Substitutions in a nanobody designed against a Kytococcus SseB domain protein

The target was an SseB protein N-terminal domain-containing protein from Kytococcus.

Target sequence: MDLAMPAPNETDRLHAMTRNRGDQDTITALWKVGFALPRWWFLPAGPEGSVAPAAAEIEGVMMLLGFTSSERARHFAVEQGMIDPEQPADLLAKEPIEIVRGAGDFLTAGIKGVVMDVHISGWFAPFEGLGPMWRRATGTPLD

Starting nanobody, numbered sequentially along the chain: DVQLVESGGGLVQPGGSLRLSCAASESIDPSVAMAWYRQGPGEQRELVAVITAGLIQIYADSVKGRFTISRDNAKNMVYLLMSNLRPEDTAVYYCNRYGKGPWGQGTQVTVSS

Predicted structure:
């Protein structure tokens, strides 16, 4: 069975705009759309009873692997040979604010940032900058 | 089916290093993810590390920054380089296709003073 590409979404377009110019307003617009998603999706990692979002080494940096949809997370897992094309994916869903609030814990665990849709657009931020970006993009408090 | 044989285990002091090897009897399908698992005394088998078809390395929280998984498809090998070992890393280590069995005998790693 051929693995169909996930449908494009607005973060793909906005990310492409940031690559042409790295201006602050375009970057903020991307993160605004990303933070407005109801859920970010993750591959599970760790033993039963302490399952957490998977992190991977990307260009020498340990990064949390996030996806803008469950379809994209599944597409990644199939593309990477982790599951068969007909196999259902076992995924974690988190609200984006949970990830922002957890930035300190991730840093303590040696995870330096989050990358979204790594096999498609791959937009990312360091965890040290995620709180400031949340405030700039949403105008809402973390607490 | 491809048979997988783990080796390289042994007794090591805390802070020490070991390199585990997984030798396949036939070519490892480059399109499938390979993984290391471990099972400590009285515990359930747990995923330690994955090396994907695209060579993305995924790690359990407990080993991040200390373990490195790699694959050499030309040699039919998968490796786990373990550094800064701790007593809680003591386990039998198994190599397999990610999410699949059956399991081989594994290789024992013991971290003890």
């Amino acid at each position: 069975m051929d693995l169909a590409m996930p449908a494009p979404n607005e973060t793909d377009r906005l990310h492409a705009m940031t690559r042409n110019r790295g201006d602050q307003d375009t970057i903020t617009a991307l993160w605004k759309v990303g933070f407005a998603l109801p859920r970010w999706w993750f591959l599970p990692a760790g033993p039963e009873g302490s399952v957490a979002p998977a992190a991977a080494e990307i260009e020498g940096v340990m990064m949390l692997l996030g996806f803008t949809s469950s379809e994209r997370a599944r597409h990644f897992a199939v593309e990477q040979g982790m599951i068969d094309p007909e196999q259902p994916a076992d995924l974690l869903a988190k609200e984006p604010i949970e990830i922002v609030r957890g930035a300190g814990d991730f840093l303590t665990a040696g995870i330096k940032g989050v990358v979204m849709d790594v096999h498609i657009s791959g937009w990312f931020a360091p965890f040290e900058g995620l709180g400031p970006m949340w405030r700039r993009a949403t105008g809402t408090p973390l607490d | 089916d491809v048979q997988l044989v783990e080796s390289g285990g042994g007794l090591v002091q805390p802070g020490g290093s070991l390199r585990l090897s997984c030798a396949a009897s036939e070519s490892i399908d480059p399109s499938v993810a390979m993984a290391w698992y471990r099972q400590g005394p009285g515990e359930q088998r747990e995923l330690v590390a994955v090396i994907t078809a695209g060579l993305i390395q995924i790690y359990a929280d407990s080993v991040k920054g200390r373990f490195t998984i790699s694959r050499d498809n030309a040699k039919n090998m998968v490796y786990l380089l373990m550094s800064n070992l701790r007593p809680e890393d003591t386990a039998v280590y198994y190599c397999n296709r990610y999410g699949k069995g059956p399991w081989g005998q594994g290789t024992q790693v013991t971290v003890s003073s």

Binding was never measured, and every structure and outcome described here was computed.

The first step was I58F, in the binder's CDR2. Next to the starting design, this variant was predicted to bind the target better. The isoleucine had touched only the target's M82. The phenylalanine kept that contact and also reached A54, A55, A56, L65 and F76, a nonpolar patch assembled from loop, strand and helix. A flat aromatic ring extends farther than a branched aliphatic side chain, and it probably gained by covering this surface more fully. The binder's Y59 lost its contact with the target's M62, but the variant became the running best nonetheless.

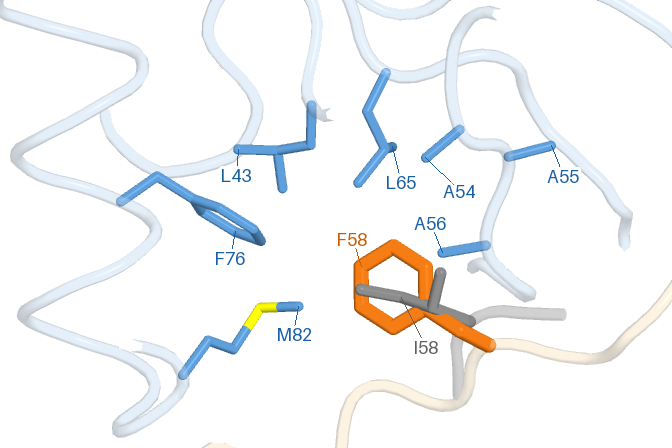
I58F among target residues L43, A54, A55, A56, L65, F76 and M82, with the old side chain in gray, the new one in orange and the target in blue. Dashes in these pictures mark polar contacts in a single prediction; a bond that most other predictions lack is treated as absent in the text.

The next step was G54Q, also in CDR2. With it installed, the nanobody was expected to be an inferior binder. The glycine had made a hydrogen bond through its backbone to Q80, a helix residue of the target. The glutamine rested against Q80, but the bond was gone. Glycine allows backbone angles that are costly for other residues, so the loop may have needed it to present that bond. The substitution was dropped.

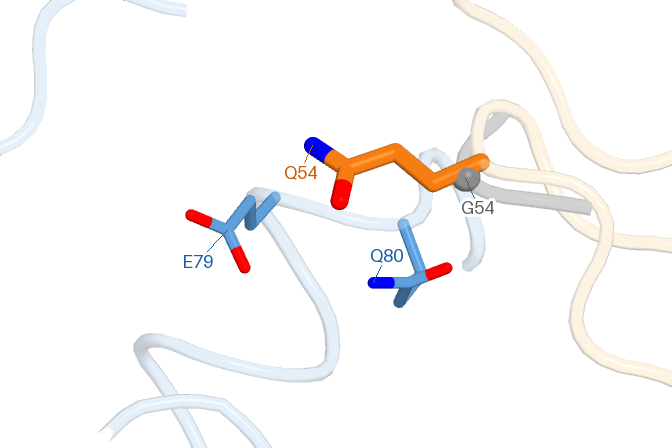
G54Q beside target residues E79 and Q80.

G54H, L55I and Q57K in CDR2 were then modeled together with Y98N in CDR3, and they appeared to impair binding severely. In the running best, G54 had bonded to the target's Q80, L55 had grazed the same residue, Q57 had shared a backbone hydrogen bond with the target's E57, and Y98 had lain against its M82. The variant could not be placed reliably on the target, so its contacts were unknown. Losing the glycine and the aromatic ring were both plausible costs, but no single substitution could be blamed. None was kept.

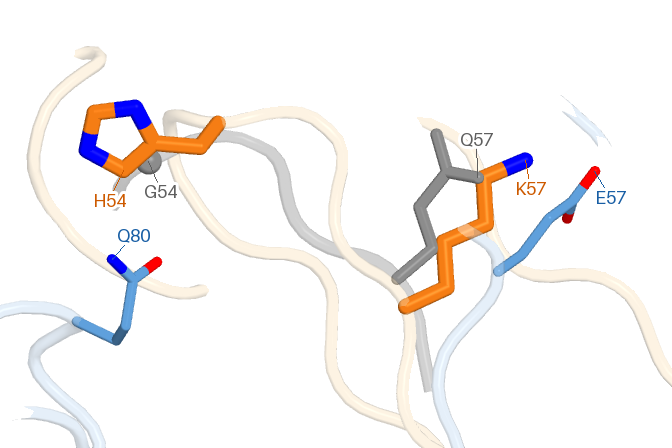
Q57K and G54H with target residues E57 and Q80.

Q57R, in CDR2, pushed predicted binding sharply upward. Glutamine and arginine made the same backbone-to-backbone hydrogen bond with E57, which lies in a strand of the target, so the contacts did not explain the gain. A positive side chain near a glutamate could have offered some general electrostatic attraction, but no salt bridge was seen. The variant became the running best, now carrying F58 and R57.

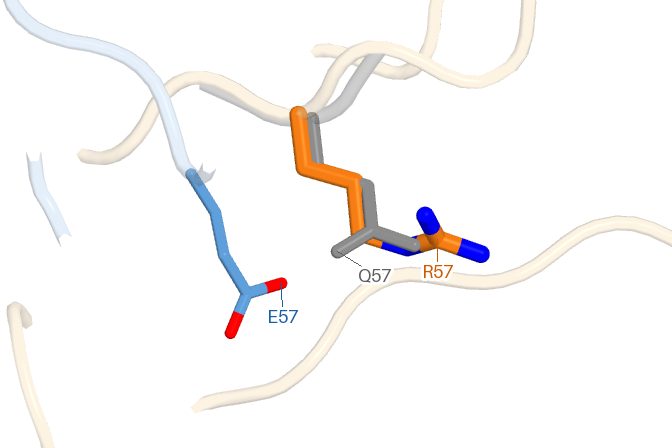
Q57R beside the target's E57.

T52I, in CDR2, was checked by computation and looked like a major downgrade. The threonine had hydrogen bonded to the target's Q80 while nestling against both Q80 and M82. With isoleucine, the model found no dependable arrangement of the complex. Both residues branch at the beta carbon, but isoleucine is larger and lacks a hydroxyl group. The site therefore seemed to need a compact residue able to satisfy a polar neighbor, and T52 was retained.

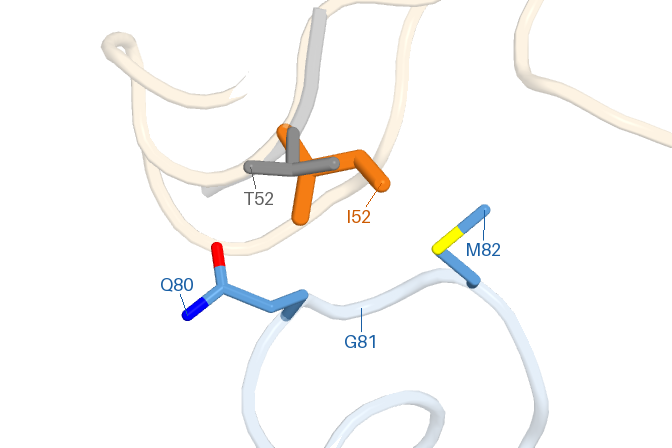
T52I, laid onto the earlier design's pose, with target residues Q80, G81 and M82.

The following step combined P30S and V32R in CDR1, R57P in CDR2 and G99K in CDR3. Next to the running best, this variant was predicted to bind better. V32 had only brushed the target's G81, whereas R32 formed a salt bridge with D84, a loop aspartate that the binder's R97 and K100 had engaged in the starting design. P57 preserved the backbone bond to the target's E57 and also pressed against that residue. Positions 30 and 99 made no persistent contact before or after.

The new salt bridge and the closer fit of proline were both reasonable sources of the gain, though the step did not separate them. It did show that a good design could do without a positive charge at position 57. All four substitutions passed into the running best.

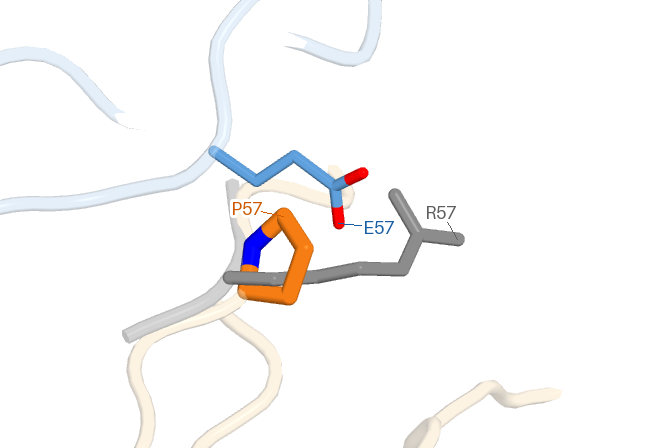
R57P beside the target's E57.

With P57G installed, the nanobody was expected to be a poorer binder. The backbone bond to the target's E57 survived, but the extra contact made by the proline disappeared. The binder's F58 gained a contact with the target's L43, which evidently did not compensate. Glycine offers no side chain and loosens a backbone that proline restrains, and either effect could have accounted for the decline. P57 stayed.

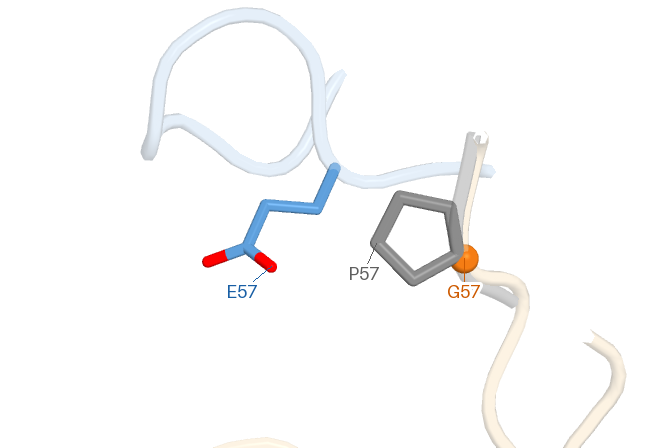
P57G beside the target's E57.

A53S, G54Y, I56G and P57F, all in CDR2, were modeled next and appeared to impair binding greatly. Beforehand, A53 and G54 had both bonded through their backbones to the target's Q80, I56 had leaned on its F76, and P57 had held its E57. Afterward, no trustworthy placement emerged. The step put large rings where compact residues had been and removed a nonpolar side chain, which may have reshaped the whole loop. The individual contributions were unresolved, and the set was discarded.

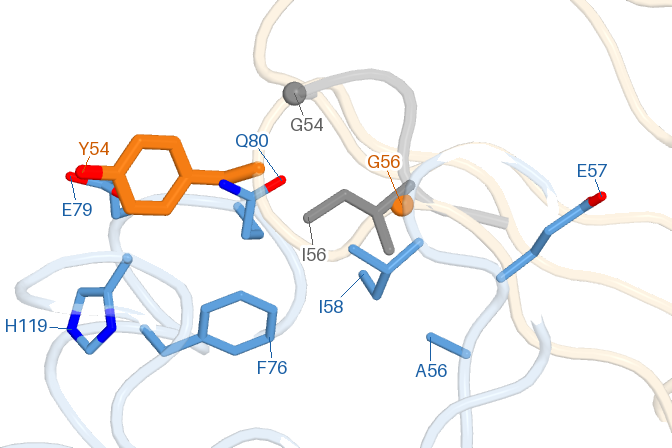
G54Y and I56G, laid onto the earlier design's pose, with target residues A56, E57, I58, F76, E79, Q80 and H119.

Y98R, in CDR3, drove predicted binding steeply downward. The tyrosine had lain against the target's M82, which the arginine scarcely reached. Methionine's flexible, sulfur-containing side chain associates well with aromatic rings, and a charged group that prefers water was probably a poor replacement. The arginine gained no salt bridge in return, although its neighbor K100 had one with the target's D84. Y98 was kept.

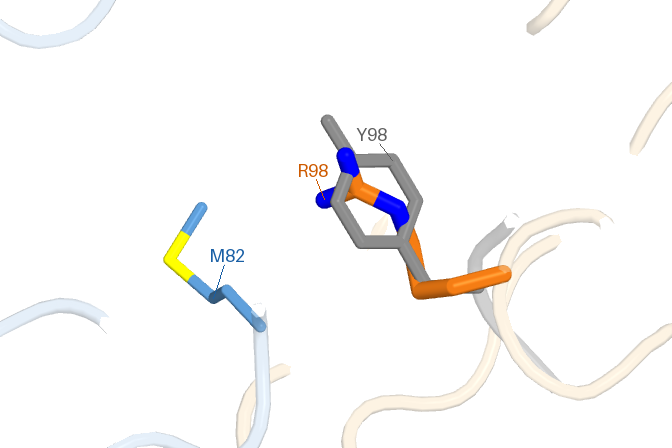
Y98R beside the target's M82.

R32M and A33S in CDR1, T52N in CDR2 and Y98V in CDR3 were evaluated together by computation and looked like a large downgrade. R32 had supplied a salt bridge to the target's D84, A33 a backbone bond to G81, and T52 a hydrogen bond to Q80. A33, T52 and Y98 had also all touched the target's M82. The variant's position on the target was too uncertain to read new contacts. Removing a charge while altering so much of the surface around M82 probably disrupted the fit, but the damage could not be apportioned. The running best was unchanged.

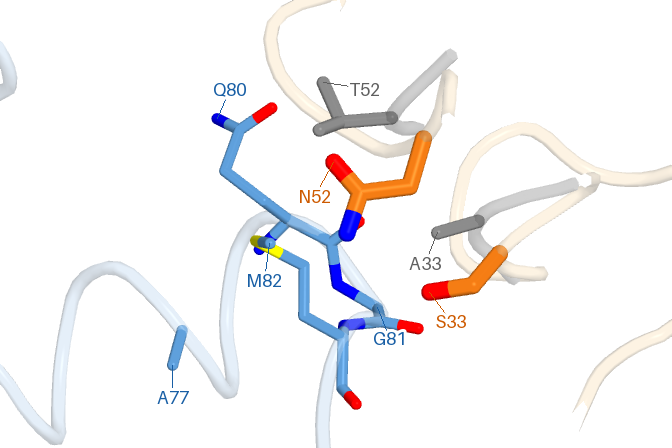
T52N and A33S, laid onto the earlier design's pose, with target residues A77, Q80, G81 and M82.

F58W followed, in CDR2. Compared with the running best, the variant was predicted to bind far worse. The phenylalanine had fitted against the target's A54, A55, A56, L65, F76 and M82, while the tryptophan yielded no convincing complex. Its double ring is wider and carries a polar NH group, so the likely reading was that it exceeded the room available or suited the nonpolar lining less well. Aromatic character alone was not enough, and F58 remained.

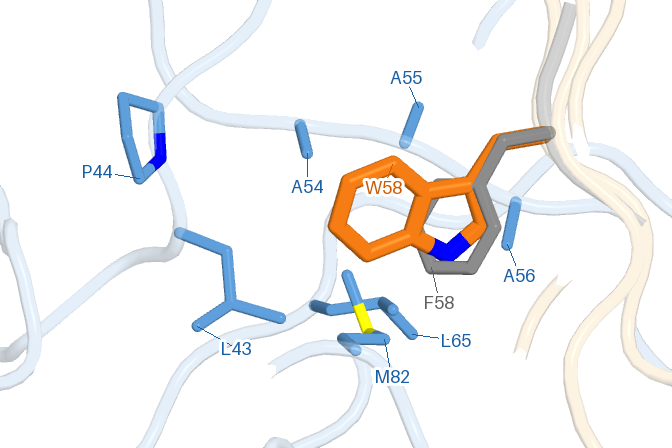
F58W among target residues L43, P44, A54, A55, A56, L65 and M82.

With A53Q installed in CDR2, the nanobody was expected to be a much inferior binder. Both alanine and glutamine made a backbone-to-backbone hydrogen bond with the target's Q80 and sat against that residue. The contacts thus left the loss unexplained. A longer polar side chain might have crowded the site or shed water without finding a new partner, but this was conjecture. A53 was retained.

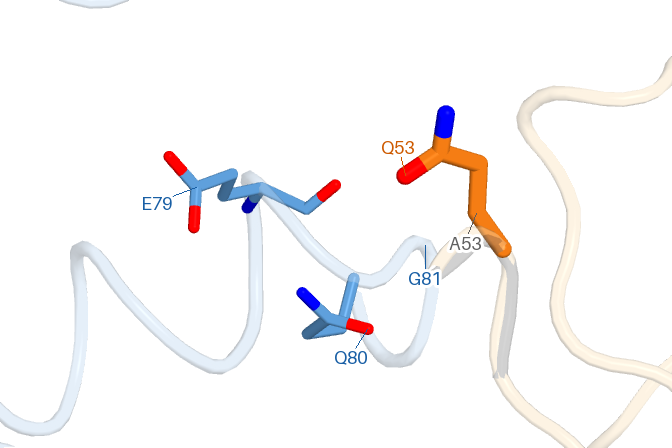
A53Q with target residues E79, Q80 and G81.

The next model carried A53K, G54L and F58A in CDR2 along with Y98V in CDR3, and binding appeared to be badly impaired. A53 and G54 had held the target's Q80, F58 had covered the nonpolar patch, and Y98 had met M82. The variant could not be positioned with any assurance. It added bulk where small residues had served and removed rings where they had made contact. Each of these positions had already proved sensitive to a different single substitution, so the cause may well have been shared. None was carried forward.

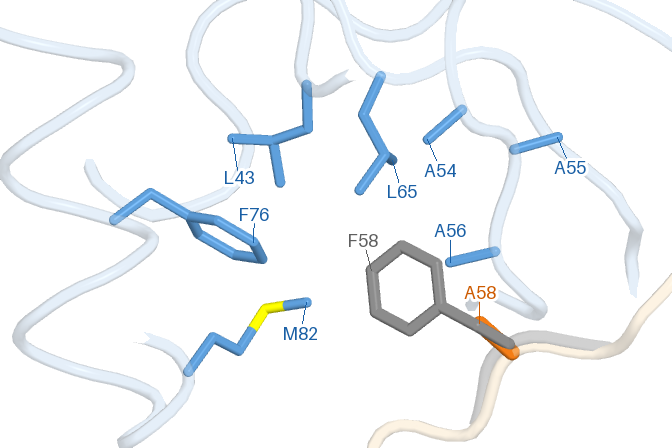
F58A, laid onto the earlier design's pose, among target residues L43, A54, A55, A56, L65, F76 and M82.

S31G, in CDR1, moved predicted binding essentially nowhere. Serine and glycine alike made only glancing contact with the target's Q80 and G81, suggesting that the serine side chain contributed little at this edge of the interface. The running best kept S31.

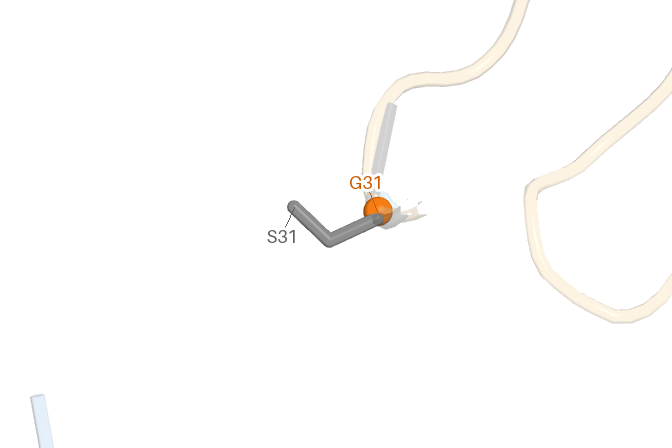
S31G, with no target residue near enough to be drawn.

F58I, which restored the original CDR2 residue, was checked by computation and looked like a severe downgrade. The isoleucine touched only the target's M82, giving up A54, A55, A56, L65 and F76, and the binder's framework residue K64 lost a contact with the target's M62. The result mirrored the first step in a different sequence background and supported the inference that the ring's reach was what mattered. F58 stayed.

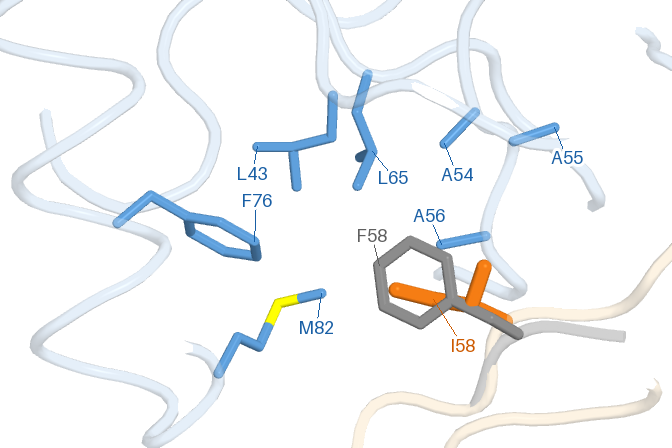
F58I among target residues L43, A54, A55, A56, L65, F76 and M82.

The best design overall was the one reached in the sixth step. It differed from the start by P30S, V32R, Q57P, I58F and G99K, and it was predicted to bind far better, with a confidently modeled interface.

Final sequence: DVQLVESGGGLVQPGGSLRLSCAASESIDSSRAMAWYRQGPGEQRELVAVITAGLIPFYADSVKGRFTISRDNAKNMVYLLMSNLRPEDTAVYYCNRYKKGPWGQGTQVTVSS

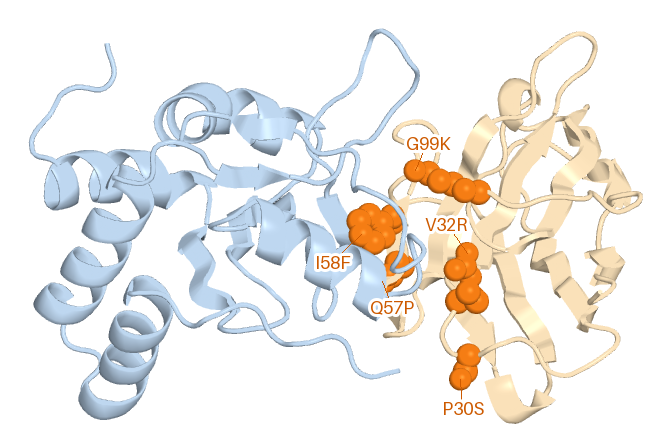
The whole final complex, with the target in pale blue, the binder in pale orange and the side chains that differ from the start as orange spheres.

The predictions favored a binder that covered the target's nonpolar surface while preserving the hydrogen bonds beside it. Binder position 58 was best served by phenylalanine, spanning the target's A54, A55, A56, L65, F76 and M82, with isoleucine apparently too short and tryptophan too bulky. The binder's Y98, A33 and T52 also surrounded M82, and its I56 lay against F76. At the target's Q80, the models preferred the hydrogen-bonding threonine at binder position 52, a small alanine at 53 and glycine at 54.

At binder position 57, the backbone bond to the target's E57 persisted across several residues, with arginine favored over glutamine and proline over glycine. Positive side chains at binder positions 32 and 100 paired with the target's D84, although neither was tested alone. The changes the predictions argued against were added bulk at binder positions 52 to 54, glycine at 57, a ring too large or no ring at 58, and a charged replacement for the aromatic side chain at 98.